Student: What are we starting from? The target is a bacterial DUF2281 domain-containing protein: MTPIETEILTSLNELDAMVRSIATADPKPDLLLMFSRLDQLTAQLPPTSDASLMHYMHKKSYEKARLWLQGREAENQRGSCRH

The binder is a nanobody, numbered sequentially along its chain: QVQLVESGGGLVQAGGSLRLSCAASGRTSDIAINGWFRQAPGKEREIVGAIDSDDGSTYYADSVRGRVTISRDYAQNTVYLQMNSLKPEDTAVYYCAAMDFHWPLSEEIKYLFDYWGQGTQVTVSS

A model of the two together, with the target as the first chain:
């Protein structure tokens, strides 16, 4: 996994944690900084990056991107991560 | 950069039907999920349902399950909320909302919407 892919996965894991706790969070997390960071990281992906990862990040399919980076692309093809 | 305008609200008798429209303008290609919300007097705003722009998958809150349908008109950048079998408890201001990223559809997405319309009043008389 490249350094940029590692930074993306770290950010997506943080986003996942923020969303999973959002109903009980007080104050609610500020997601704008996270989305700005993900936009910046998406722009840094080399054009030679995997086509699925490029697609997921540019479409902002962040849960699918997270699962792909974790080696869990099969879950993107089955259920709760397929929307 | 996305603007949402609801229309179609009004007064309807119990048991009736109503279709709300949400017209989107601006950077509409950035919309990943559209949502419908409502707020009754003295209540918290609640999600009614949502639709993913890519695969058309939908989510509906239990309180409206079986009575509402969300659909999208790609040519007009418009999302609809069809409501049937209306009850007085459906009386509320209805809001269209949008978010610019995809996420699994569930109740938690109600906190993720960044773009909102001004709302349209729906009043259901007994």
């Amino acid at each position: 996994m490249t350094p940029i892919e590692t930074e993306i996965l770290t950010s997506l894991n943080e986003l996942d944690a923020m969303v999973r706790s959002i109903a009980t969070a007080d104050p609610k997390p500020d997601l704008l900084l996270m989305f700005s960071r993900l936009d910046q990281l998406t722009a840094q992906l080399p054009p030679t990056s995997d086509a699925s990862l490029m697609h997921y990040m540019h479409k902002k399919s962040y849960e699918k991107a997270r699962l792909w980076l974790q080696g869990r692309e099969a879950e993107n093809q089955r259920g709760s991560c397929r929307h | 950069q996305v603007q949402l305008v609801e229309s179609g609200g009004g007064l309807v008798q119990a048991g009736g039907s109503l279709r709300l429209s949400c017209a989107a303008s601006g950077r509409t290609s950035d919309i990943a999920i559209n949502g419908w919300f409502r707020q009754a007097p003295g209540k918290e705003r609640e999600i009614v349902g949502a639709i993913d722009s890519d695969d058309g998958s939908t989510y509906y809150a239990d309180s409206v399950r079986g009575r509402v349908t969300i659909s999208r008109d790609y040519a007009q950048n418009t999302v609809y909320l069809q409501m049937n079998s209306l009850k007085p408890e459906d009386t509320a201001v209805y809001y269209c909302a949008a978010m610019d990223f995809h996420w699994p559809l569930s109740e938690e997405i109600k906190y993720l919407f960044d773009y909102w319309g001004q709302g349209t009043q729906v009043t259901v008389s007994s």

Tutor: All structures and outcomes here are computed, not measured. The nanobody binds mainly through CDR3. Its F101, W103, Y111 and L112 cover a largely hydrophobic target surface including L15, V19, I22, F35 and Y62. Its H102 pairs backbones with target K60, while its D54 and D100 form salt bridges with target K59 and K60, respectively.

Student: Binder D55, in CDR2, only grazes target R82. How would D55K fare against the starting design?

Tutor: Likely far worse. The lysine sits near target K64, suggesting charge repulsion, and binder H102 loses its packing against target S61.

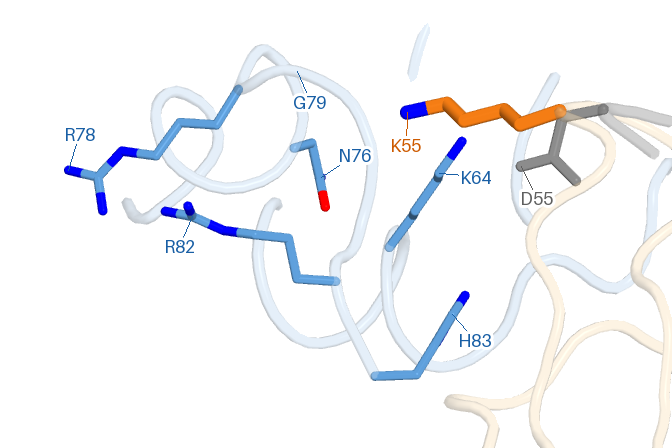
D55K near target K64 and R82, with the old side chain gray, the new one orange and target residues blue. Dashes in these pictures mark polar contacts in a single prediction; the text goes by what most predictions agree on, which may be fewer bonds.

Student: Binder D54 pairs with target K59, W103 lies against target L15, D16, V19 and E63, and L112 touches target V19. Will D54E, W103F and L112Y together bind worse?

Tutor: Yes, far worse, by prediction. No reliable pose emerges, and the blame cannot be divided among the mutations.

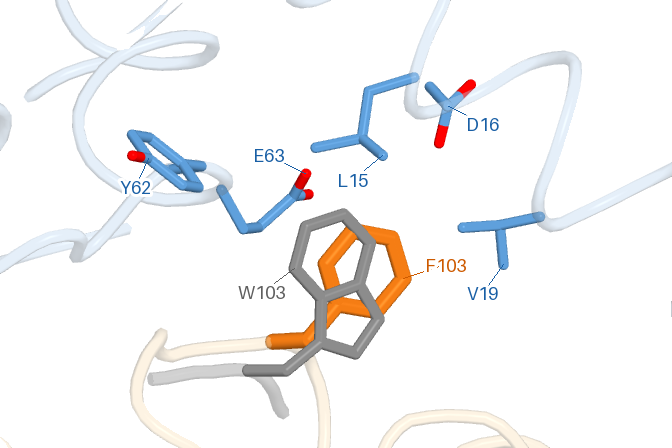
W103F with target L15, D16, V19, Y62 and E63.

Student: Estimate whether L112I alone, at that contact with target V19, improves, impairs or maintains binding.

Tutor: It likely impairs it. Isoleucine keeps V19 and adds target L31, so the contacts don't explain the loss.

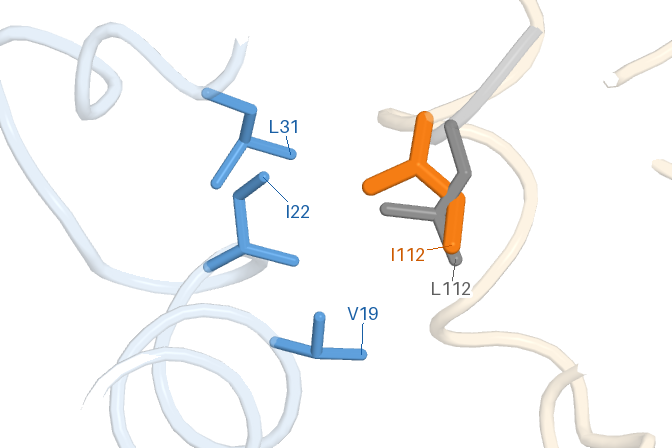
L112I with target V19, I22 and L31.

Student: Is L112F, an aromatic ring at the same spot, harmful or helpful?

Tutor: Harmful, in the model. It also reaches target L31, and binder E108 meets target I22. Perhaps leucine's shape simply fits better.

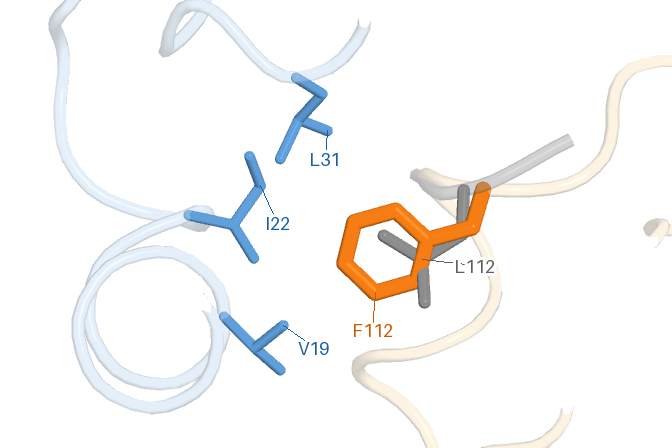
L112F with target V19, I22 and L31.

Student: Binder F101 touches target F35, K60 and Y62, while L105 has no stable contact. How would F101V and L105I fare together with L112F?

Tutor: Likely worse. Valine keeps those partners and F112 extends to target L31 and F35, but binder Y111 loses target A23. L112F was already unfavorable alone, so the others' effects are unclear.

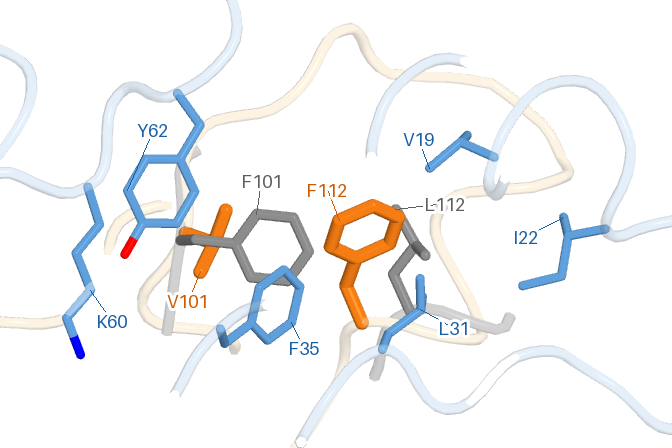
F101V and L112F with target V19, L31, F35, K60 and Y62.

Student: Will D54G, at the salt bridge with target K59, bind worse?

Tutor: Yes, it is predicted to. Glycine makes no lasting contact, so losing that polar link is the probable cost.

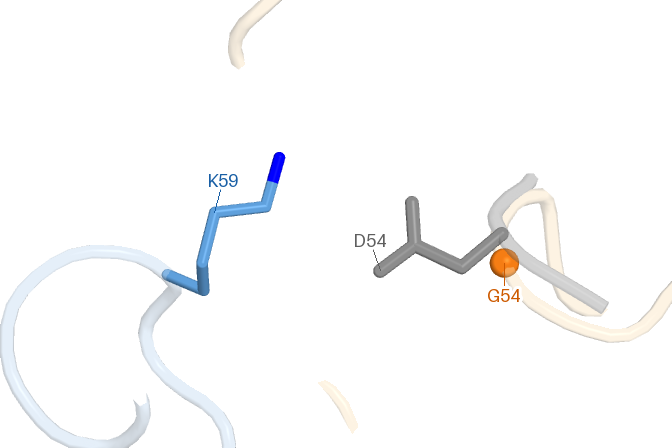
D54G with target K59.

Student: Binder D100 pairs with target K60, F101 touches target F35, K60 and Y62, and Y111 rests on target I22, A23 and K28. What is your estimate for D100N, F101W and Y111W together?

Tutor: They likely improve binding, and this becomes the current lead. N100 only brushes K60, W111 keeps the same partners, and W101 trades K60 for target L15 and L31. Broader hydrophobic coverage may outweigh the lost salt bridge, though no single mutation can take the credit.

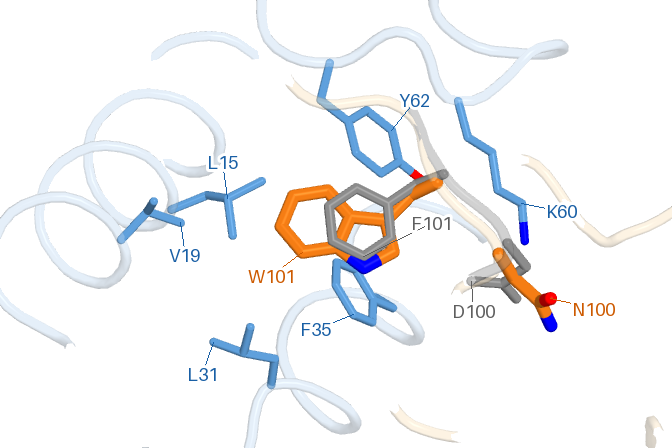
F101W and D100N with target L15, L31, F35, K60 and Y62.

Student: Binder P104 leans on target E63. Is P104S harmful or helpful to the current lead?

Tutor: Helpful, as modelled, so it is carried forward. Serine's backbone hydrogen-bonds to E63, and binder H102 gains a backbone bond to target Y62. Proline lacks an amide hydrogen, so replacing it plausibly lets the loop bond more fully.

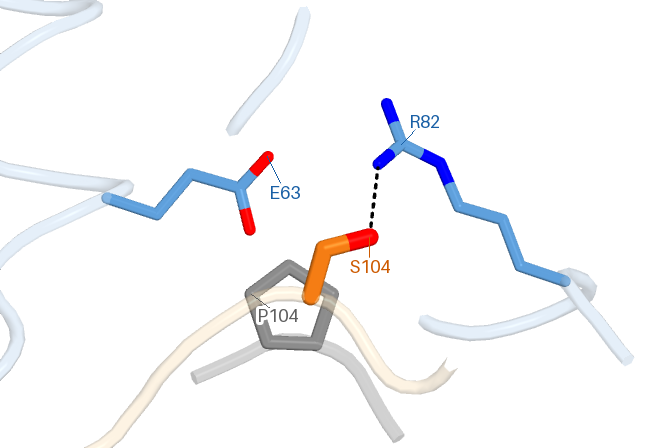
P104S with target E63 and R82.

Student: Binder S57 has no stable contact, W103 spans target L15, D16, V19, Y62 and E63, and S104 bonds to E63. How would S57F, W103M and S104M fare?

Tutor: Likely far worse. F57 finds no partner and M104 keeps the backbone bond, but M103 retains only V19. The missing tryptophan is the main suspect, though this step doesn't isolate it.

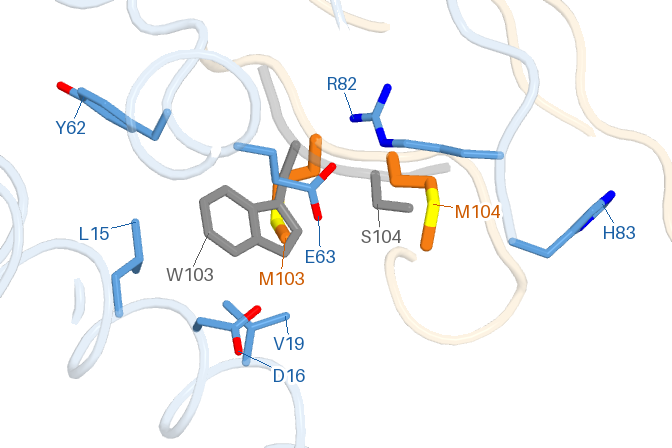
W103M and S104M with target L15, V19, Y62, E63 and R82.

Student: Will S104Y, at that backbone bond to target E63, bind worse?

Tutor: No, it is predicted to bind better, and becomes the current lead. Tyrosine packs against target E63 and L67 and hydrogen-bonds to target R66. That reach apparently outweighs the loss of the backbone bonds serine brought and of binder W101's contact with target L31.

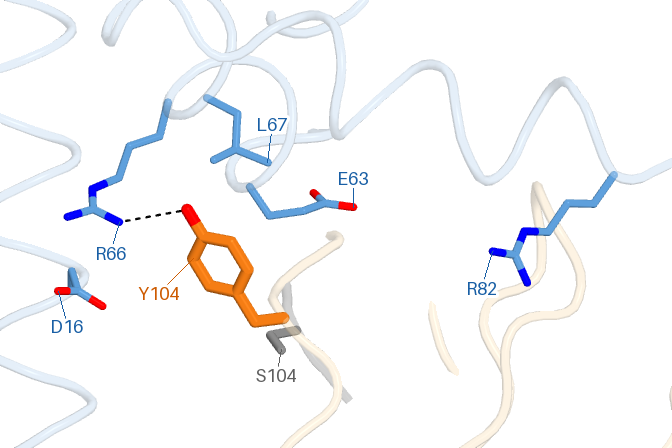
S104Y with target E63, R66 and L67.

Student: Binder D52 now sits near target E63, a like charge. What is your estimate for D52W?

Tutor: It likely impairs binding severely. The variant has no dependable pose to explain why, though tryptophan may be too bulky here.

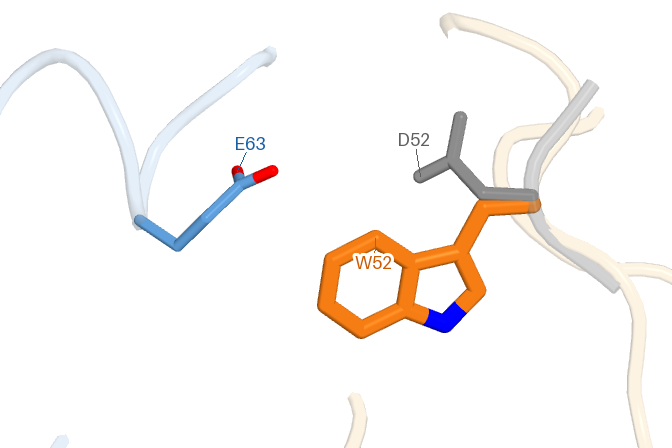
D52W, laid onto the earlier design's pose, with target E63.

Student: Binder D54 still pairs with target K59. Is D54N harmful or helpful?

Tutor: Neither; the prediction is roughly neutral, and the current lead stays. Asparagine hydrogen-bonds to target S61 instead, while binder D55 loses a salt bridge it has with target K64 in the lead. Considering the glycine result, a polar contact seems to matter more than charge at position 54.

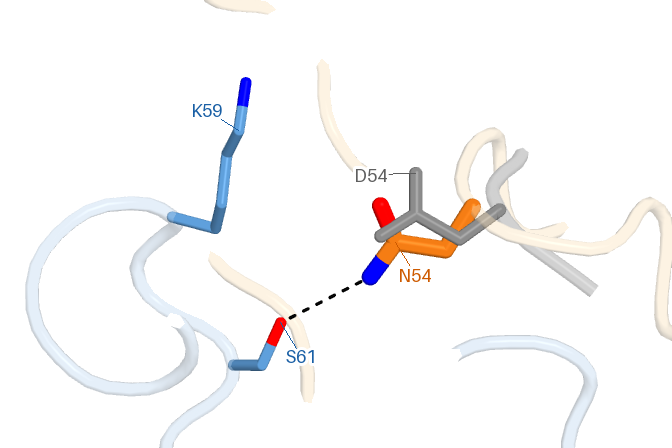
D54N with target K59 and S61.

Student: How would W103Y fare, replacing the ring that spans target L15, D16, V19, Y62 and E63?

Tutor: Likely far worse. Tyrosine holds only V19, and the binder's links from D55 to target K64 and from Y104 to target R66 disappear. Tryptophan's broad double ring seems to anchor the surrounding interface too.

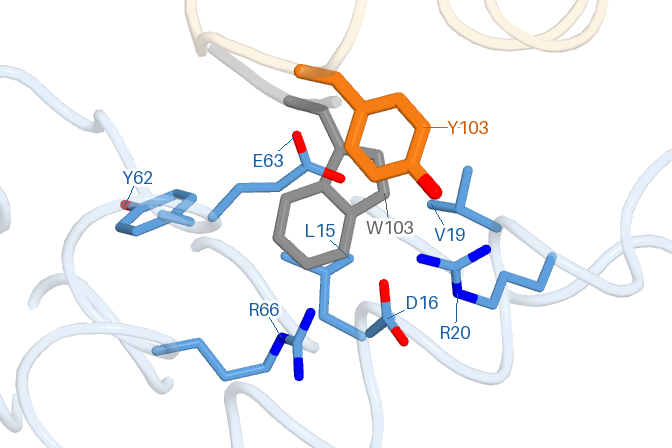
W103Y with target L15, D16, V19, Y62 and E63.

Student: Binder W101 covers target L15, F35 and Y62. Will W101I bind worse?

Tutor: Yes, that is the prediction. Isoleucine touches target F35, K60 and Y62 but misses L15, and binder W103 loses target V19. A larger side chain probably fills this patch better.

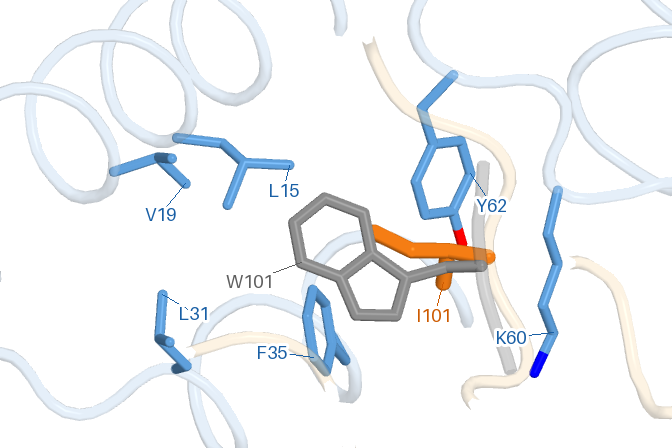
W101I with target L15, F35, K60 and Y62.

Student: Binder D54 and D55 pair with target K59 and K64, and Y104 engages target E63, R66 and L67. What is your estimate for D54Y, D55N and Y104K?

Tutor: They likely impair binding greatly. The nanobody adopts a different pose, where the new residues merely skim target P27, D30 and V19. Removing both acids and adding a lysine may suit this lysine-rich site poorly.

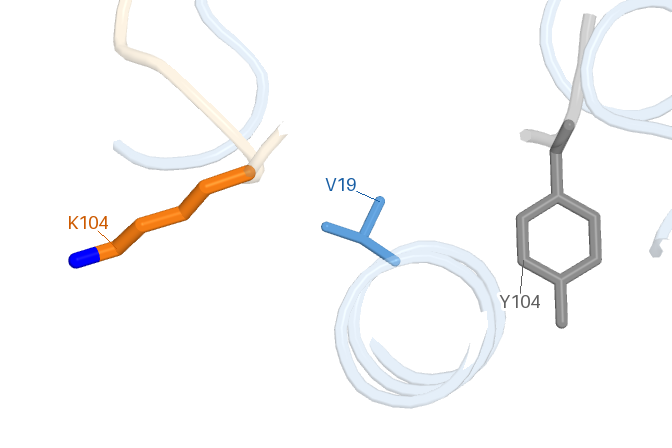
Y104K with target V19, the old binder laid onto the new pose.

Student: Binder H102 bonds to target K60's backbone and rests against K60 and S61, Y104 engages target E63, R66 and L67, and L112 touches target V19. Are H102T, Y104P and L112I harmful or helpful?

Tutor: Very harmful, by prediction. T102 keeps the backbone bond but loses the packing, P104 touches only E63, and I112 adds target I22 and L31. Proline and isoleucine both fared worse at these positions earlier, so threonine's share is unknown.

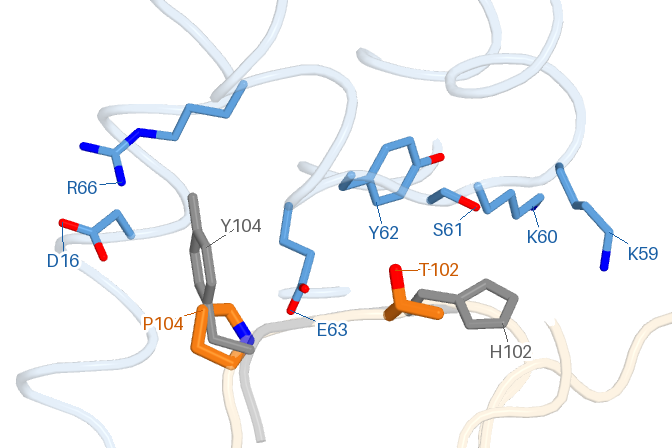
H102T and Y104P with target K60, S61, E63 and R66.

Student: Which design is best overall?

Tutor: The one carrying D100N, F101W, P104Y and Y111W, predicted to bind far better than the start: QVQLVESGGGLVQAGGSLRLSCAASGRTSDIAINGWFRQAPGKEREIVGAIDSDDGSTYYADSVRGRVTISRDYAQNTVYLQMNSLKPEDTAVYYCAAMNWHWYLSEEIKWLFDYWGQGTQVTVSS

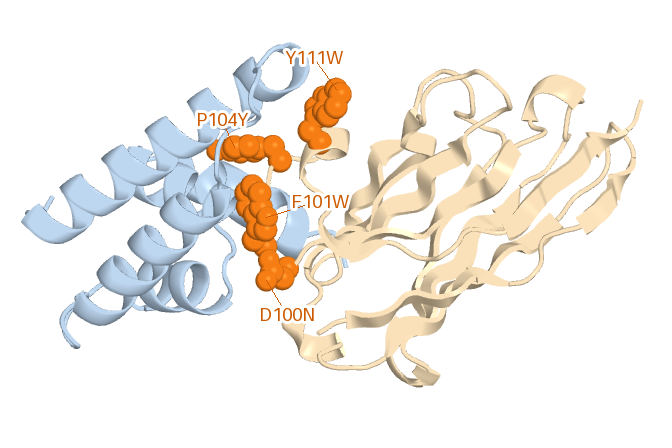
The final complex, with the target pale blue, the binder pale orange and side chains that differ from the start as orange spheres.

Student: So what does this target want from a binder?

Tutor: The predictions favor large aromatics in CDR3: tryptophan at 103 across target L15, V19 and Y62, tryptophan at 101 over target L15 and F35, and tyrosine at 104 reaching target R66 and L67. Binder H102 supplies a backbone pairing with target K60, and W111 covers target I22, A23 and K28, though neither position was tested alone. Leucine is preferred at 112, against target V19.

In CDR2, they favor aspartate or asparagine at 54 and aspartate at 55, facing the target's lysines. They argue against lysine at 55, glycine at 54, tryptophan at 52, proline at 104, isoleucine or phenylalanine at 112, and shrinking the tryptophan at 101 or, especially, 103.